The target was general odorant-binding protein 56h-like from the blowfly Lucilia; the sequence used may cover only one domain of it.

Target sequence: MKFNIFLIGLIWAIVQVKADMEDELDEVDMACREETQVSEDELNSFFENYEKQPQESIMCFLKCYMEKKGYLKNGVIDETAAKEFLLSIPEFKDQEEAINKSIDDCKNEKGSSECETAYLITKCMTEHEAMIK

The site was a largely helical surface that combined aromatic and aliphatic side chains with charged ones, and the binder was a nanobody (VHH).

Starting design: QVQLVETGGGLVQPGGSLRLSCTASGFTFRNSHQYWVRQAPGKGLEWLSEIRLRVGSTSYADSVKGRFTISRDNAKNTLYLQMNSLQPDDTAVYFCAKKQFFLMIPGRRKEYWGQGTQVTVSS

All structures and outcomes here were predicted, and none came from experiment. Residues are numbered sequentially along each chain, without an antibody numbering scheme.

The starting interface ran through the binder's CDR3. Its hydrophobic stretch from Phe101 to Pro106 lay against target residues including Phe47, Tyr50, Tyr65, Phe85, Phe92 and Met125. Binder Arg108 and Lys110 added salt bridges. This design served as the first lead.

## Design 1: Val55Gly

Val55Gly removed a CDR2 side chain that had no lasting contact with the target. Predicted binding was essentially unchanged, and the edit was not kept. Gly55 made no steady contact either, although the pose shifted and binder Val2 reached target Glu48. The valine was probably contributing little.

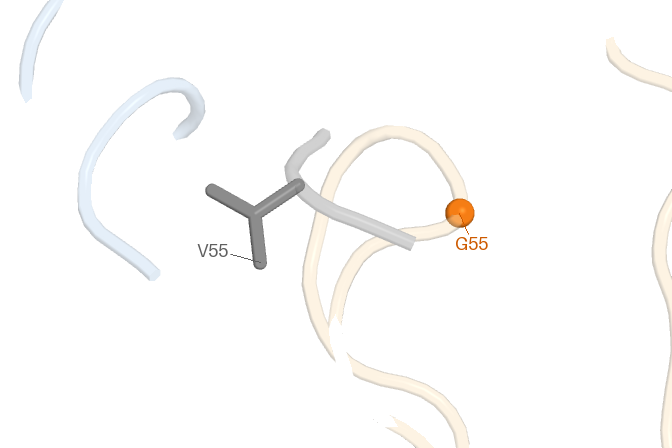
Val55Gly, with the old binder laid onto the new pose, the old side chain gray and the new residue orange; target residues, blue in close-ups, are too distant to be drawn. Only one of the repeated predictions is pictured each time, with dashes for its possible hydrogen bonds; only those that persist from model to model count as bonds in the text.

## Design 2: Asn31Lys, Arg54Glu, Leu103Ile

Asn31Lys changed a CDR1 residue that grazed target Ala130, Arg54Glu reversed an unengaged CDR2 charge, and Leu103Ile reshaped a CDR3 side chain resting on target Leu86 and Phe92. The design came out level with the current lead in the prediction and was set aside. In a shifted pose, Lys31 formed a salt bridge with target Glu127, while Ile103 kept leucine's partners and added target Met125. The new contacts brought no net benefit.

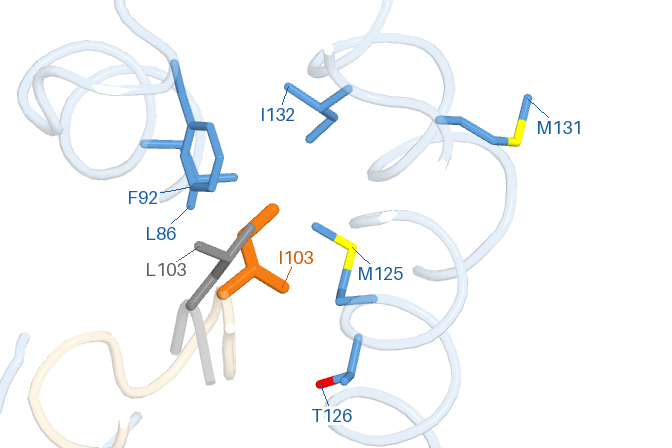
Leu103Ile among target Leu86, Phe92, Met125, Thr126, Met131 and Ile132.

## Design 3: Phe102Ile

Phe102Ile replaced a CDR3 ring that sat against target Phe47, Tyr50 and Thr126. The edit was expected neither to help nor to hurt, so the current lead stayed. Ile102 met target Phe46, Phe47 and Tyr50, and the binder moved, gaining backbone hydrogen bonds to target Thr126 and Ile132. That rearrangement may have compensated for the missing ring.

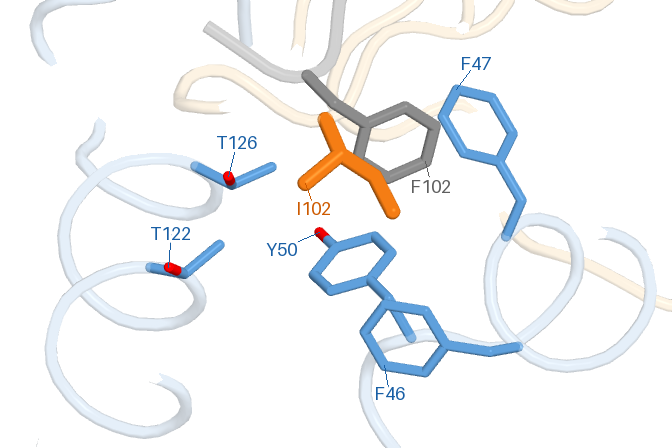
Phe102Ile beside target Phe46, Phe47, Tyr50 and Thr126.

## Design 4: Arg108Tyr

Arg108Tyr removed a CDR3 arginine that formed salt bridges with target Asp29 and Glu40, leaned on Leu43 and Phe47, and sat near the like charge of Arg33. Predicted binding hardly moved, and the edit was dropped. In an altered pose, Tyr108 hydrogen-bonded to target Asp29 and Arg33 and still touched Phe47. These bonds and the relief of repulsion plausibly offset the lost salt bridges.

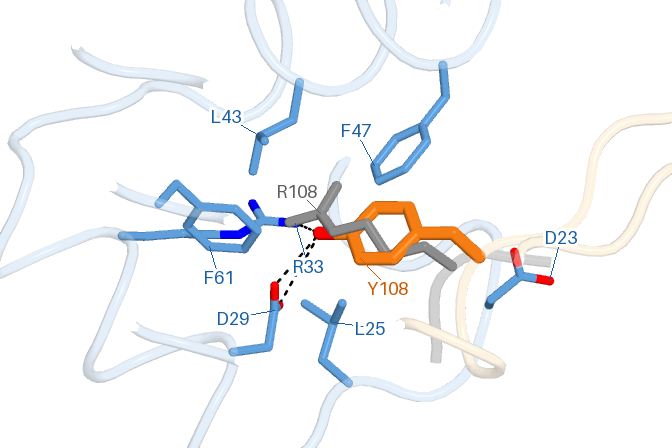
Arg108Tyr with target Asp29, Arg33, Leu43 and Phe47.

## Design 5: Val55Ser, Ile105Asp, Lys110His

Val55Ser altered the unengaged CDR2 valine. In CDR3, Ile105Asp put a charge where isoleucine met target Phe47, Leu62 and Tyr65, and Lys110His replaced the salt-bridge partner of target Glu48. This was a poorer predicted binder than the current lead. No reliable pose emerged, so new contacts could not be assigned. Placing a carboxylate among hydrophobic groups was a likely cost, though the edits were not separated.

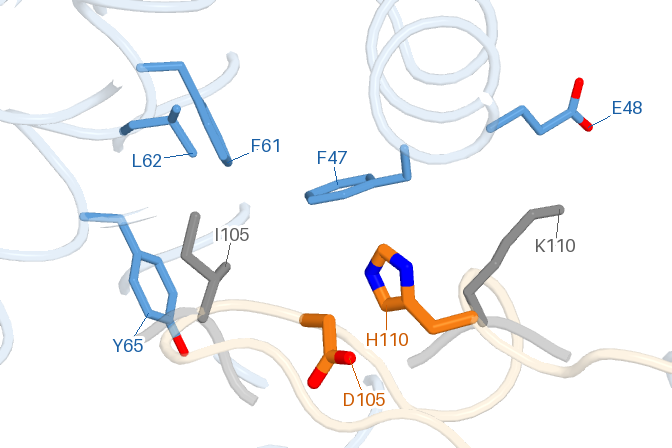
Ile105Asp and Lys110His with target Phe47, Glu48, Leu62 and Tyr65.

## Design 6: Leu103Pro

Leu103Pro replaced the CDR3 leucine lying against target Leu86 and Phe92. It was predicted to strengthen binding greatly, and the design became the current lead. Pro103 kept target Phe92 and exchanged Leu86 for Met125, Thr126 and Met131. The pose changed and the other loops engaged: binder Thr28 hydrogen-bonded to target Glu51, binder His33 bonded to the backbone of target Lys133, and binder Arg54 met target Glu129. Proline restricts the backbone while offering a nonpolar ring, so it may have held CDR3 in a shape that suited this surface.

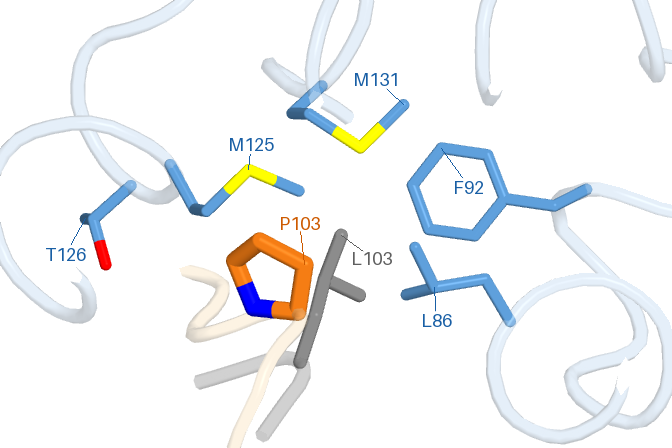
Leu103Pro among target Leu86, Phe92, Met125, Thr126 and Met131.

## Design 7: Phe27Lys, Arg54Lys, Pro103Gly

Phe27Lys changed a CDR1 residue that brushed target Glu51, Arg54Lys altered the salt-bridge partner of target Glu129, and Pro103Gly removed the ring beside target Phe92 and Met125. The design came out far behind the current lead in the prediction. The binder shifted, with Lys27 hydrogen-bonding to target Asn49 and Lys54 only skimming the surface. Gly103 made a backbone hydrogen bond to target Glu129 but lost proline's packing. A looser CDR3 was a plausible cause, although the other edits may have contributed.

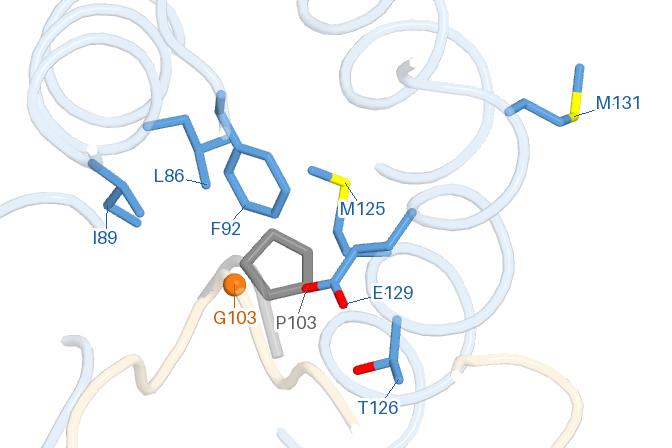
Pro103Gly with target Phe92, Met125, Thr126, Glu129 and Met131.

## Design 8: His33Tyr, Ile105Val, Gly107Ser

His33Tyr enlarged the CDR1 residue bonded to target Lys133, Ile105Val shortened the side chain against target Phe47, Leu62 and Tyr65, and Gly107Ser changed a CDR3 residue with no steady partner. Together they were expected to hurt and were not kept. Ser107 hydrogen-bonded to target Asp29, but Val105 lost target Leu62 and Tyr33 merely grazed target Ile132. Binder Thr28 also let go of target Glu51 as the pose moved, suggesting that losses in CDR1 outweighed the new bond.

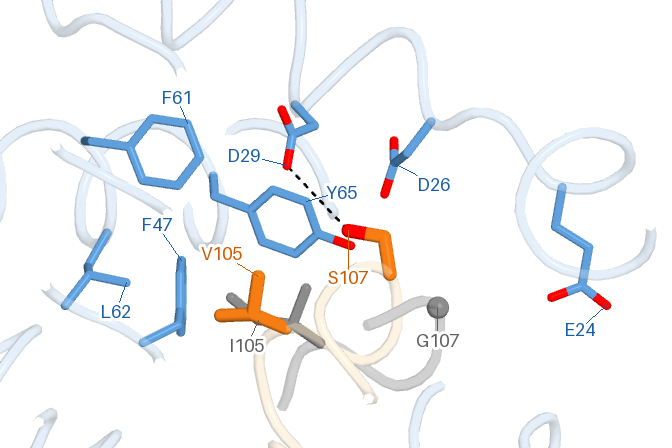
Ile105Val and Gly107Ser near target Asp26, Asp29, Phe47, Leu62 and Tyr65.

## Design 9: Arg54Leu

Arg54Leu removed the CDR2 charge paired with target Glu129. The edit was predicted to weaken binding, and the current lead stood. Leu54 found no steady partner, and binder His33 lost its hold on target Lys133. The likely cost was giving up a salt bridge with nothing in return.

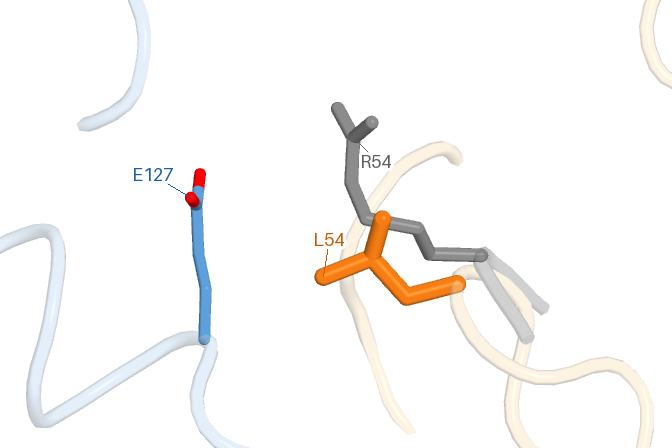
Arg54Leu near target Glu127, with the old binder laid onto the new pose.

## Design 10: Asn31Tyr, Met104Ile, Ile105Val

Asn31Tyr enlarged a residue touching target Ile132. Met104Ile put a branched side chain where CDR3 met target Tyr71 and Met125, and Ile105Val trimmed its neighbour beside target Leu62. The result was a much poorer predicted binder than the current lead. Ile104 kept its partners and added target Met66 and Thr122, but Tyr31 scarcely reached target Ile132 and Val105 lost Leu62. Binder Pro103 left target Met125 in the shifted pose. Branching next to the proline may have disturbed the loop, but that edit was not tested alone.

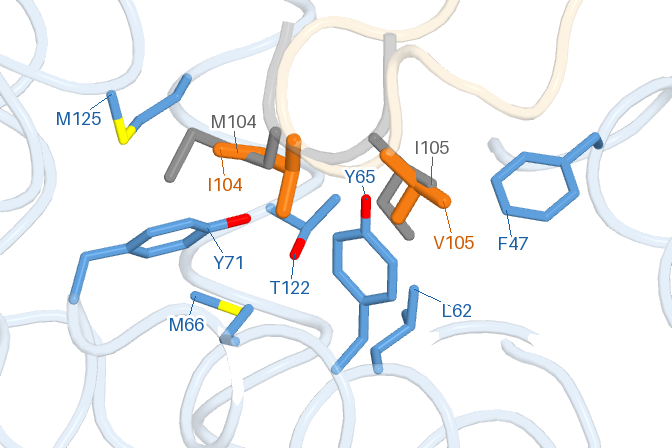
Met104Ile and Ile105Val among target Phe47, Leu62, Tyr65, Met66, Tyr71 and Met125.

## Design 11: Phe102Leu

Phe102Leu took away the aromatic ring against target Phe47, Tyr50 and Thr126. It was expected to hurt badly and was discarded. Leu102 touched the same residues, yet the pose moved, costing binder Thr28 its backbone bond to target Glu51 and binder His33 its contact with target Lys133. Isoleucine had been tolerated here in the starting design, so the ring may have mattered specifically in the Pro103 pose, or the two aliphatic shapes may have fitted differently.

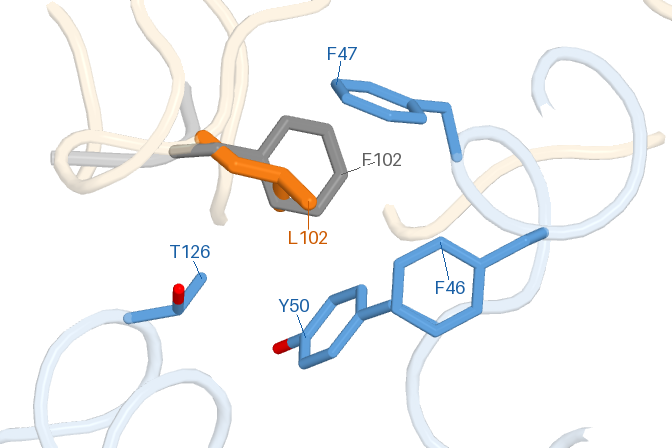
Phe102Leu beside target Phe46, Phe47, Tyr50 and Thr126.

## Design 12: Arg52Lys

Arg52Lys kept the positive charge at a CDR2 position without a stable target contact. The prediction showed no real change, and the edit was not carried forward. Lys52 lightly brushed target Ile132, while binder Asn31 lost contact with that residue. A conservative swap at the periphery probably had little to disturb.

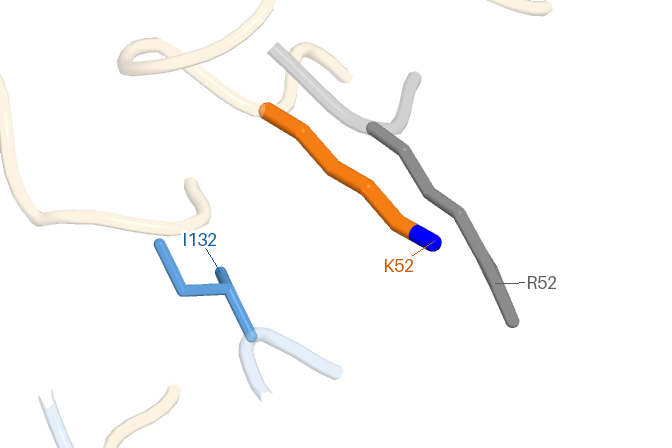
Arg52Lys near target Ile132.

## Design 13: Ile105Val

Ile105Val, now alone, shortened the side chain against target Phe47, Leu62 and Tyr65. It was about as good a predicted binder as the current lead, which stayed. Val105 lost target Leu62 but held both aromatic partners. Elsewhere, binder Arg52 gained a salt bridge to target Glu129 as binder His33 left target Lys133. The Leu62 contact seemed dispensable, so this edit alone was unlikely to explain designs 8 and 10.

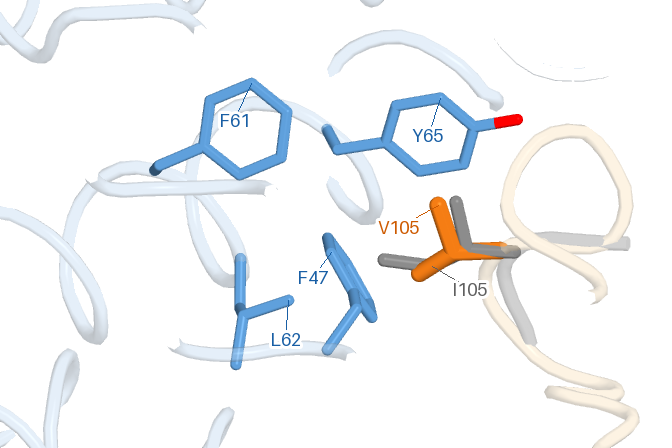
Ile105Val with target Phe47, Phe61, Leu62 and Tyr65.

## Design 14: Phe101Trp, Ile105Phe, Pro106Gln

Within CDR3, Phe101Trp enlarged the ring on target Phe92 and Lys133, Ile105Phe added bulk against target Phe47, Leu62 and Tyr65, and Pro106Gln replaced the proline on target Phe85 and Ile89. The design came out behind in the prediction and was dropped. Trp101 added target Ile89 and Glu91, Phe105 added target Met66 and Thr122, and Gln106 touched target Leu25 and Phe85. However, the pose shifted and binder Asn31, His33 and Arg54 lost packing contacts. Extra bulk or the loss of proline's rigidity may have unseated the other loops.

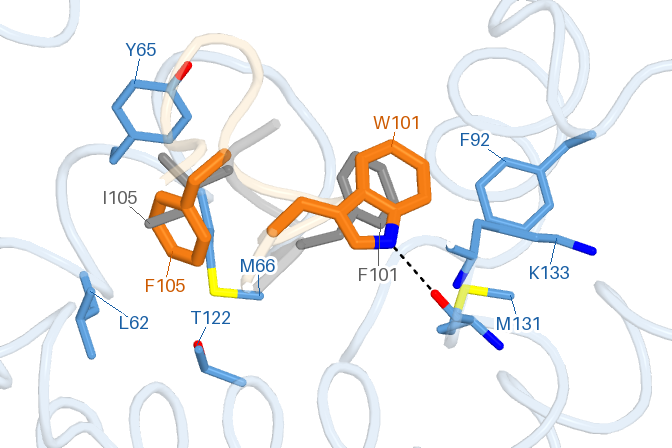
Ile105Phe and Phe101Trp with target Leu62, Tyr65, Met66, Phe92, Thr122 and Lys133.

## Design 15: Asn31Leu, Leu53Gln, Gly107Ser

Asn31Leu changed the CDR1 residue on target Ile132, while Leu53Gln in CDR2 and Gly107Ser in CDR3 changed positions with no steady contact. The combination was predicted to strengthen binding and became the current lead. Leu31 lay against target Glu51, Gln53 met target Ile132, and Ser107 hydrogen-bonded to target Asp29. In the new pose, binder Lys99 replaced His33 in bonding to the backbone of target Lys133, and binder Gln100 reached target Phe47. Engaging idle positions probably helped, but no single edit could be credited, and Ser107 had also bonded to Asp29 in design 8.

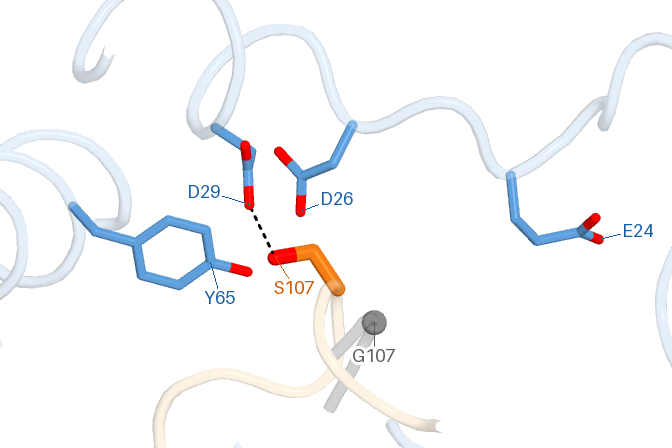
Gly107Ser near target Glu24, Asp26, Asp29 and Tyr65.

## Design 16: His33Tyr

His33Tyr enlarged a CDR1 residue that now only grazed target Lys133. It was predicted to weaken binding sharply, and histidine was retained. Tyr33 rested on target Lys133 and bonded to its backbone, but binder Lys99 lost its own bond there. Binder Gln100 left target Phe47, and binder Tyr112 lost its hydrogen bond to target Glu48. The larger ring apparently fitted at the expense of other contacts, which may also have happened in design 8.

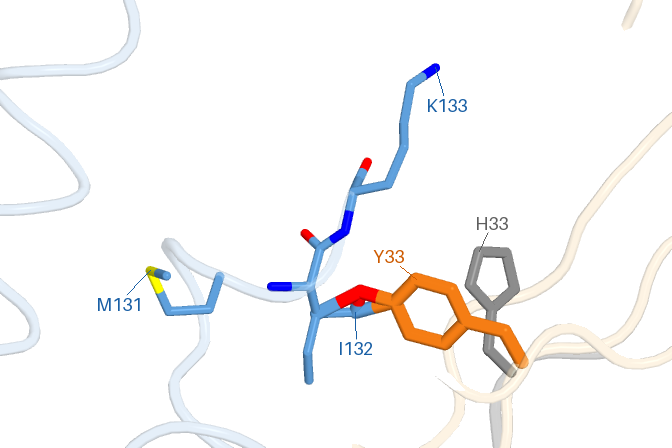
His33Tyr beside target Met131, Ile132 and Lys133.

## Design 17: Arg54Leu

Arg54Leu was tried on the current lead, where the arginine formed a salt bridge with target Glu127 and hydrogen-bonded to its backbone. Predicted binding stayed about the same, and arginine remained. Leu54 settled against target Glu127 and Ile132, and binder Thr28 gained packing with target Glu51. Unlike in design 9, leucine found a surface to rest on, which may have repaid the lost polar contacts.

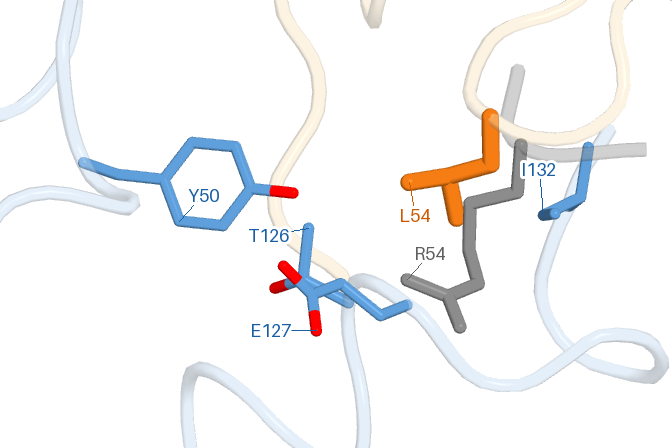
Arg54Leu with target Tyr50, Thr126, Glu127 and Ile132.

## Design 18: Tyr112Asn

Tyr112Asn shortened a CDR3 residue that lay against target Glu48 and hydrogen-bonded to it. The edit was expected to hurt and was not kept. Asn112 had no lasting contact, and binder Lys99 and Gln100 lost their contacts with target Lys133 and Phe47, although binder Thr28 gained a backbone bond to target Glu48. Asparagine can donate hydrogen bonds but probably lacked the reach.

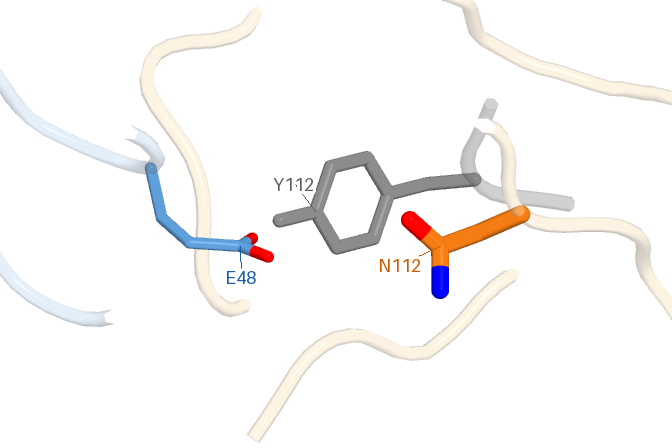
Tyr112Asn near target Glu48.

## The final design and what the predictions favored

Design 15 was the best overall, carrying Asn31Leu, Leu53Gln, Leu103Pro and Gly107Ser. It was a far better predicted binder than the start, with moderate confidence in its modelled interface.

Final design: QVQLVETGGGLVQPGGSLRLSCTASGFTFRLSHQYWVRQAPGKGLEWLSEIRQRVGSTSYADSVKGRFTISRDNAKNTLYLQMNSLQPDDTAVYFCAKKQFFPMIPSRRKEYWGQGTQVTVSS

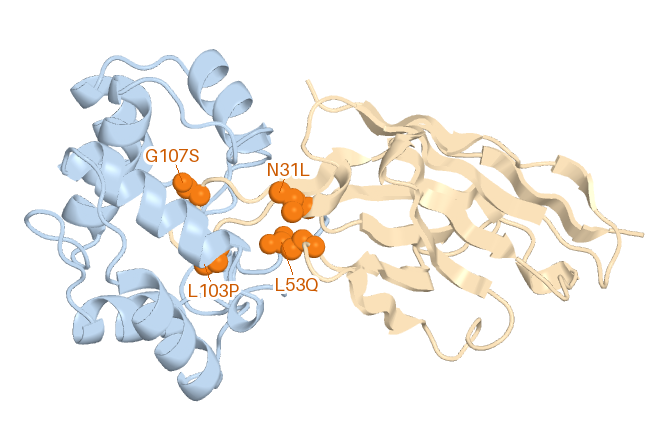
The whole final complex, with the target pale blue, the binder pale orange and the side chains that differ from the start as orange spheres.

The predictions favored a hydrophobic, conformationally restricted CDR3 from binder position 101 to 106. Proline at 103, against target Phe92, Thr126 and Met131, gave the one large gain traced to a single edit. Beside it, position 102 preferred phenylalanine to leucine for target Phe47 and Tyr50, while 105 accepted isoleucine or valine. Binder Phe101, Met104 and Pro106 completed this core, and were replaced only in combinations, which fared worse.

Around the core, the predictions favored polar partners for the target's acidic residues. Binder Tyr112 reached target Glu48, and binder Ser107 bonded to target Asp29 as part of a beneficial set with Leu31 and Gln53. Position 108 accepted arginine or tyrosine in the starting design, and Arg54 was replaceable by leucine only when the leucine found packing of its own.

The predictions argued against tyrosine at binder position 33, leucine at 102 and asparagine at 112. Less certainly, since they came with other edits, glycine at 103 and aspartate at 105 were also disfavored. Added local contacts often failed to pay when others were lost, so the favored binder kept its CDR3 core seated with CDR1 and CDR2 still reaching the target.